# Side-chain swaps in a minibinder against a periplasmic heavy metal sensor

The binder covered a largely helical surface of a periplasmic heavy metal sensor from Acidithiobacillaceae, where prolines and tryptophans lay among arginine and lysine side chains. All structures and binding outcomes described here came from computation, and none from experiment.

Target sequence: MRKTLFSLFTLSALALAPMASMAADMPPPDHAPMQRPMHGGPRAEWMKNAPVPMLMPIVWRHAIELKLTPQQESQLETWRKDQKAQWETKRQTMESHNHALQTALLRGETGSALKPLEDAVLADHQAMLQRGIAQVDFVHKLLNAEQWQKVTAIYAKMEKGPKWGGWHKP

Starting binder, 83 residues: MKITEEEKKEIKEKLGPLAVEAAMIYLAQGGNFDDKEFLKDYANELPDDEISEENRKFFLKLAENAPESLIDYMIELMKEAGQ

Co-folded model of the target and the binder:
Amino acid sequence: MRKTLFSLFTLSALALAPMASMAADMPPPDHAPMQRPMHGGPRAEWMKNAPVPMLMPIVWRHAIELKLTPQQESQLETWRKDQKAQWETKRQTMESHNHALQTALLRGETGSALKPLEDAVLADHQAMLQRGIAQVDFVHKLLNAEQWQKVTAIYAKMEKGPKWGGWHKP
Amino acid sequence: MKITEEEKKEIKEKLGPLAVEAAMIYLAQGGNFDDKEFLKDYANELPDDEISEENRKFFLKLAENAPESLIDYMIELMKEAGQ
């Protein structure tokens, strides 16, 4: 029962690309809302180690401490909106690739018949990694050296402390 | 649809730290979600000892009715918390 966001890291970004589209193709599951997140969700994915440090939330959260200029803030917002728009289209394509491979496997296809379908799924995973690397590169180029050093120091503290940055508690 | 100023006060009071966390997670993935789905999945993922059932229902109601406005306000709260 992984229909909802089984929410693996970038998988959750992929696999849950159009819930509406998936819902149209599947019978409604029995819902116990509290049990669905037991398989992982956005918070669980945030807490996993990943090779790419996601710096954008640190920059946004600490914008005043970093002394971001209005131009830097504008460029961050433009970047965020552009990435979201591009990703919505890519999410649908990636879901199509996942579905095609699943369908072929369930039909018993093997060997070289699967290769193009496997390659499409692998290329999607590579693109996701490259997108994360590009985010780091964008932040590095946007920020001056002092701002960059603060961001990396904040990231290092977050890795050693509570997973969500623990200095604010309710 | 947009959340009201009264709802913003209630969100900050009842959900503040959770809203900040959700904004951090949302931005860490570049907003690569359907906004409504993200908010619902986040709210449902929270264990009962981190959110009361009343506050979970409030979060889910906002997610259903005004998901984009809720995301925007959670980002505002995250920026306030980083001051």

Each mutant carried one swap in the binder and was compared with the current lead, the best design up to that point.

## K79Y

Swapping K79 in helix 4 for tyrosine left predicted binding about the same. The lysine had rested against target W60, whereas the tyrosine met target W87 and R91 in a different binding arrangement. The starting design remained the current lead.

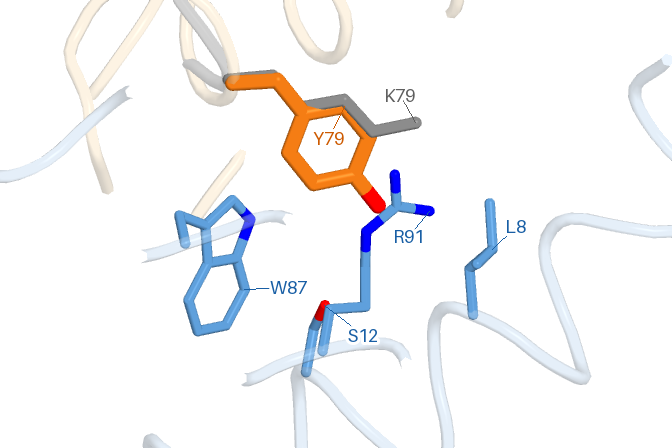
K79Y with target W87 and R91, the old binder overlaid on the new pose; the old side chain is gray, the new one orange and target residues blue. Throughout, dashed lines are the polar contacts of just the one model drawn; the text follows the consensus of the predictions, so the two can differ.

## F33Q

With the loop swap F33Q, predicted binding was stronger. The backbone of F33 had hydrogen-bonded to target K84, while glutamine only grazed target P42 and R91. The binder moved, and its G30 backbone gained a hydrogen bond to target R131, so the benefit may have been indirect. This mutant became the current lead.

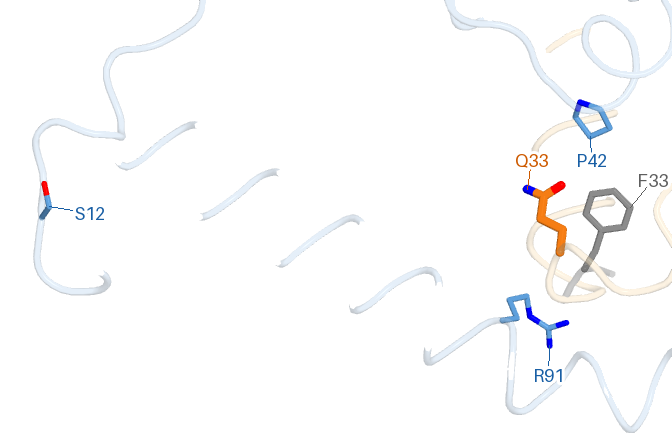
F33Q with target S12, P42 and R91.

## E21D

E21D, in helix 1, was expected to make little difference and was not kept. The shorter aspartate preserved the glutamate's salt bridge to target R43 and also touched target G165 and H168. Retaining the charge pair probably made the swap tolerable.

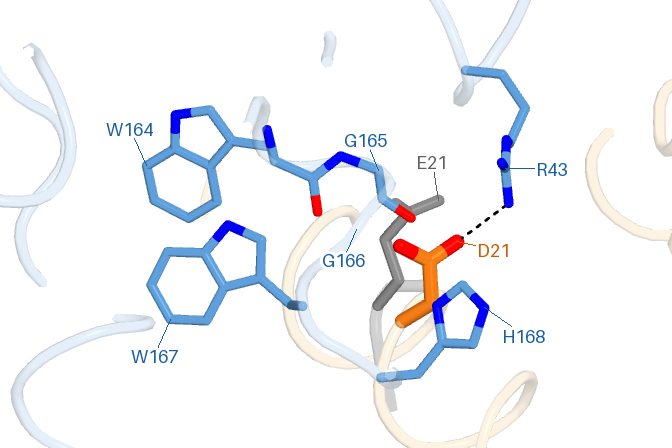
E21D with target R43, G165, W167 and H168.

## L46F

Replacing loop residue L46 with phenylalanine was expected to hurt badly. Leucine had lain against target R43, but the mutant could not be placed reliably on the target. The larger ring may have crowded this loop, though no dependable structure was available to show it.

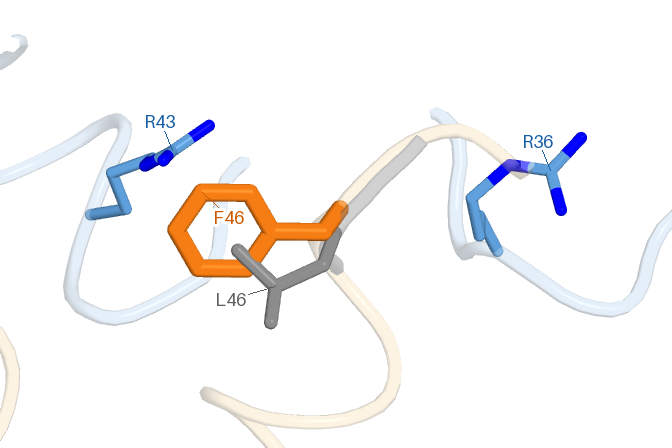
L46F overlaid on the earlier design's pose, with target R36 and R43.

## E45Y

Predicted binding was weaker for E45Y, in helix 2. Glutamate had hydrogen-bonded to the backbone of target G41, R43 and A44, where a helix begins. Tyrosine still leaned on target G41, P42 and R43 but lost those bonds. A carboxylate suits the exposed NH groups at the start of a helix, which likely explains the cost.

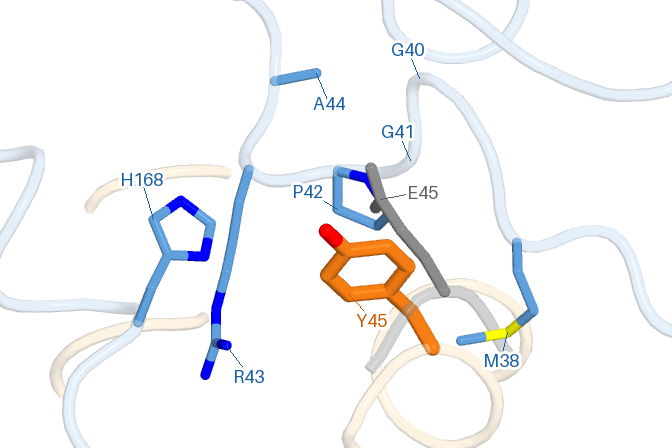
E45Y with target G41, P42, R43 and A44.

## M24R

M24R, in helix 1, gave much weaker predicted binding. Methionine had nestled against target P57 and R61. Arginine kept P57 and reached target W167, but brought its positive charge close to R61. The patch probably favored a nonpolar side chain, and repulsion may have added to the penalty.

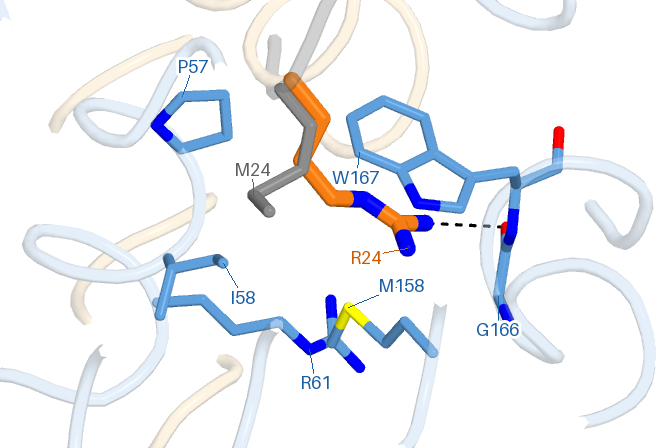
M24R with target P57, R61 and W167.

## N32I

The loop swap N32I was expected to help. Asparagine's hydrogen bond to target R131 gave way, as the binder resettled, to an isoleucine contact with target W87 and a backbone hydrogen bond to target R91. A branched hydrocarbon plausibly suited the tryptophan ring. The current lead now carried F33Q and N32I.

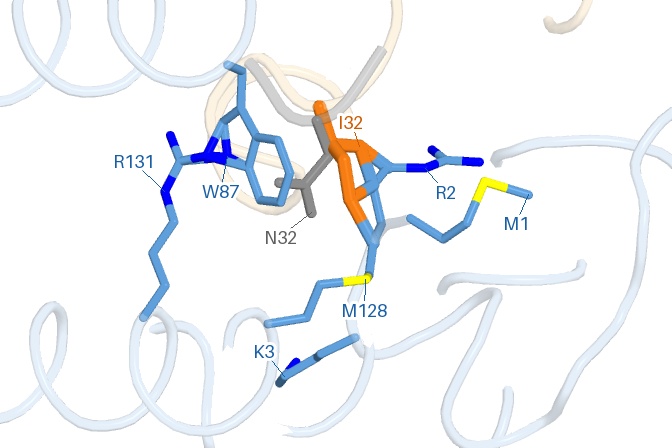
N32I with target W87, M128 and R131.

## L27Q

For L27Q, in helix 1, predicted binding was far weaker. Leucine had fitted against target P57 and W60. Glutamine found no lasting partner, and the binder adopted another arrangement. Its polar amide was probably a poor substitute for leucine between those rings.

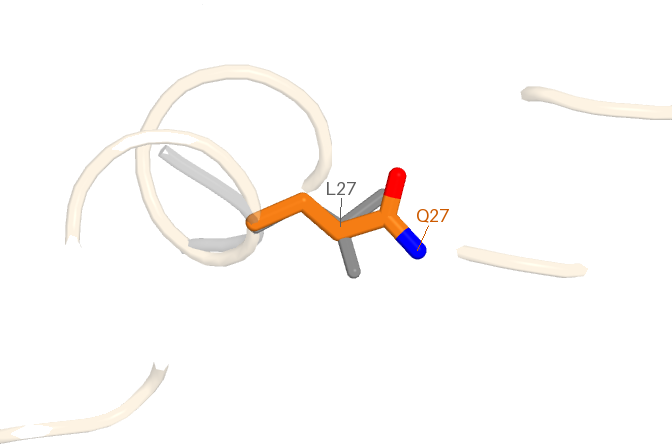
L27Q with the old binder overlaid on the new pose and no target residue near enough to draw.

## E21Y

Tyrosine in place of E21 was expected to hurt severely. Glutamate had paired with target R43 and touched target W167, while tyrosine met target P28 instead. Binder M24 lost target P57, and binder I25 lost target P42 and R43, suggesting that the salt bridge had helped hold helix 1 in place.

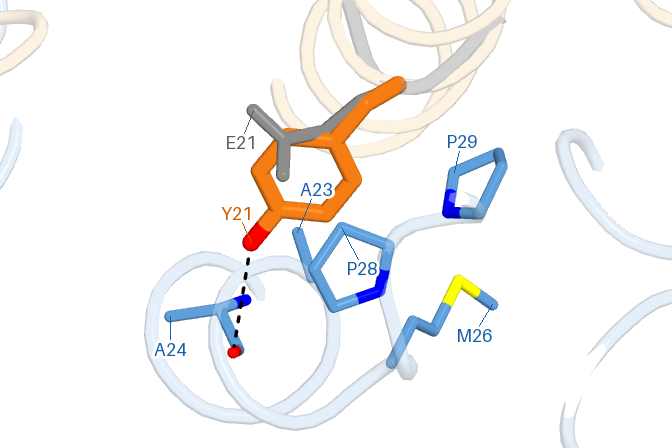
E21Y with target M26, P28 and P29, the old binder overlaid on the new pose.

## M78V

M78V, in helix 4, strengthened predicted binding. Valine touched target W60 and R61 just as methionine had, so its own contacts did not explain the gain. The smaller side chain may have allowed a closer fit, since binder L27 now reached target M56. The swap joined F33Q and N32I in the current lead.

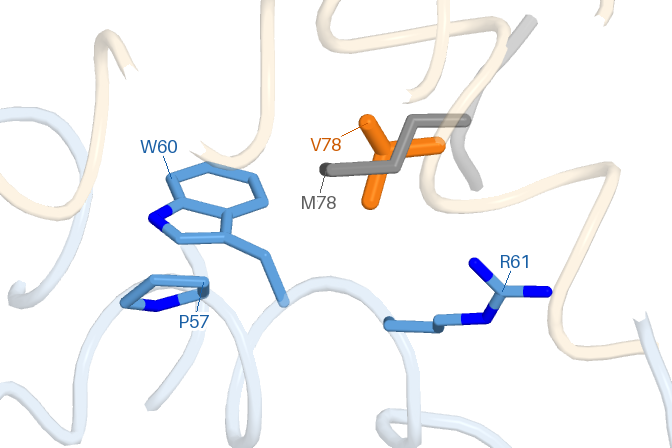
M78V with target P57, W60 and R61.

## Q33W

Predicted binding hardly changed with Q33W. Where glutamine had made only light contact, tryptophan lay against target M34, G41 and P42, and its backbone hydrogen-bonded to target R91. The added contact brought no clear advantage, and glutamine stayed.

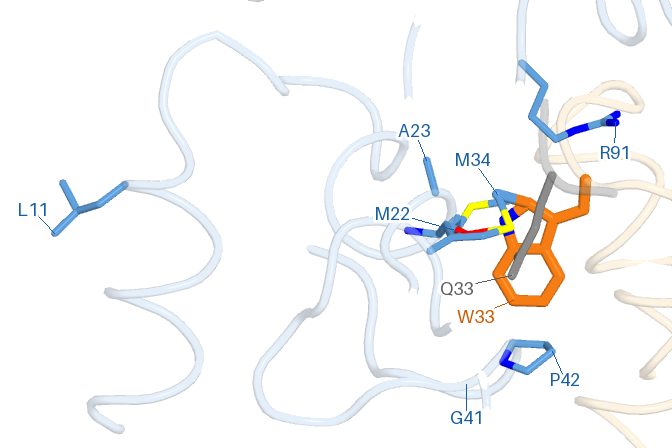
Q33W with target M34, G41, P42 and R91.

## M24D

With M24D, predicted binding was much weaker. Aspartate kept methionine's contact with target P57 and formed a salt bridge to target R61, but no longer reached target W167. Since either charge fared badly here, methionine's nonpolar surface seemed to matter more than charge pairing.

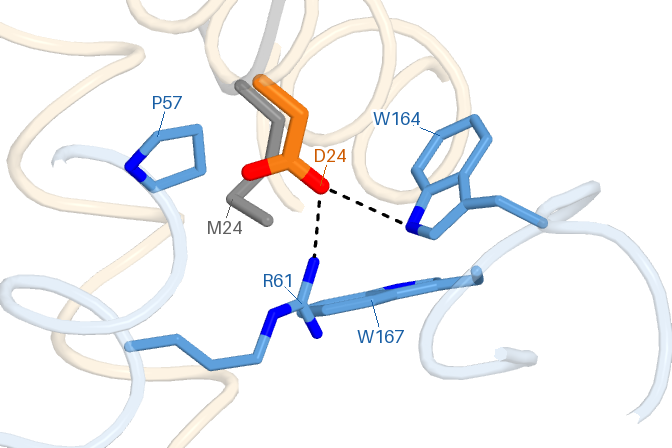
M24D with target P57, R61 and W167.

## G30A

The loop swap G30A was expected to hurt greatly. Glycine had only brushed target Q83, K84 and W87, yet adding a methyl group left the binder without a trustworthy placement. The turn after helix 1 may have needed a backbone shape that glycine adopts most easily.

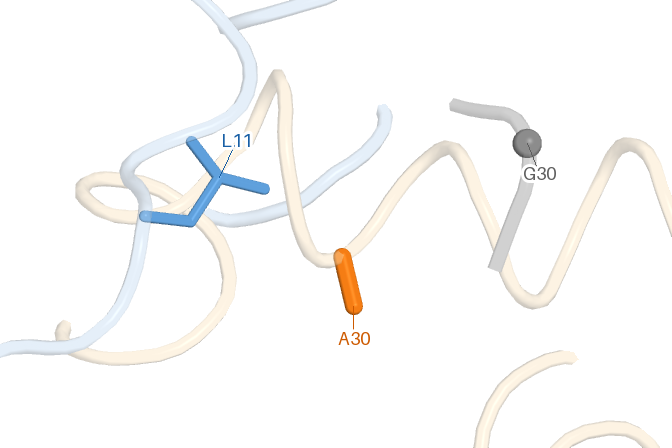
G30A overlaid on the earlier design's pose, with target L11.

## Y42W

Y42W, in helix 2, was expected neither to help nor to hurt, and was set aside. Tyrosine had skimmed target P42 and R43, and tryptophan just as lightly touched target M38. Neither ring appeared to contribute much directly.

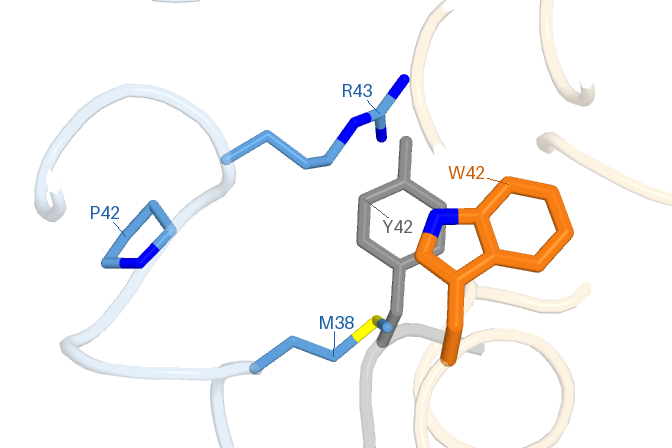
Y42W with target M38, P42 and R43.

## E21L

Leucine at binder position 21 weakened predicted binding. It touched target W167 but could not replace the salt bridge to target R43, and binder I25 and A28 both slipped off target W46. Together with the aspartate and tyrosine mutants, this pointed to a preference for negative charge here.

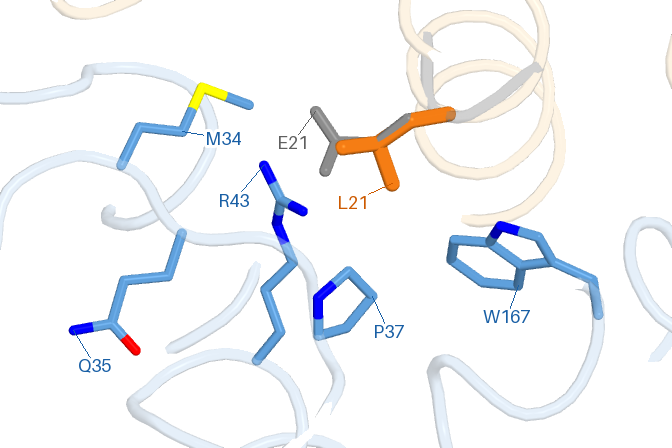
E21L with target P37, R43 and W167, the old binder overlaid on the new pose.

## D41E

Lengthening D41 in helix 2 to glutamate left predicted binding essentially level. Aspartate had rested on target P42, which glutamate scarcely reached, so that contact seemed dispensable. The current lead was unchanged.

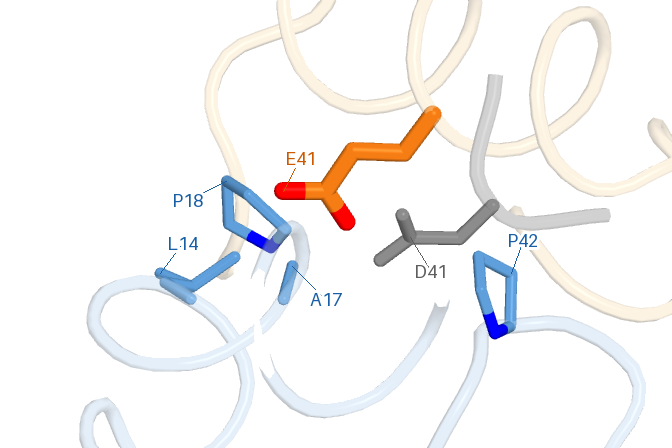
D41E with target P18 and P42.

## The final design

The best design combined F33Q, N32I and M78V. Its predicted binding was far stronger than that of the start, and its interface was modelled with confidence.

Final binder: MKITEEEKKEIKEKLGPLAVEAAMIYLAQGGIQDDKEFLKDYANELPDDEISEENRKFFLKLAENAPESLIDYMIELVKEAGQ

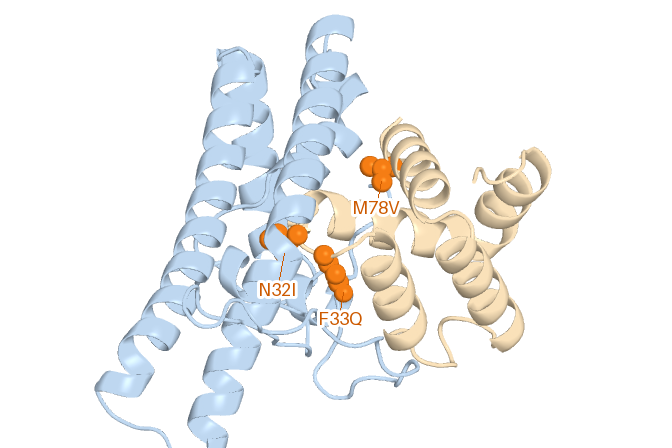
The whole final complex, with the target pale blue, the binder pale orange and side chains that differ from the start as orange spheres.

## What this target wants from a binder

The predictions favored a nonpolar face on binder helix 1, with M24 against target P57, R61 and W167, and L27 against target M56, P57 and W60. Binder I25 and A28 extended that face over target W46, though neither was varied. Isoleucine was preferred to asparagine at binder position 32, beside target W87, and valine to methionine at 78, beside target W60.

Around target R43, the predictions favored acids: glutamate or aspartate at binder position 21 for the salt bridge, and E45 for hydrogen bonds to the target backbone. Binder positions 41, 42 and 79 tolerated the swaps tried, and at 33 glutamine improved on phenylalanine while tryptophan added nothing clear.

The changes to avoid in the binder, by these predictions, were a charge at 24, a polar amide at 27, loss of the acid at 21 or 45, and extra bulk at G30 or L46.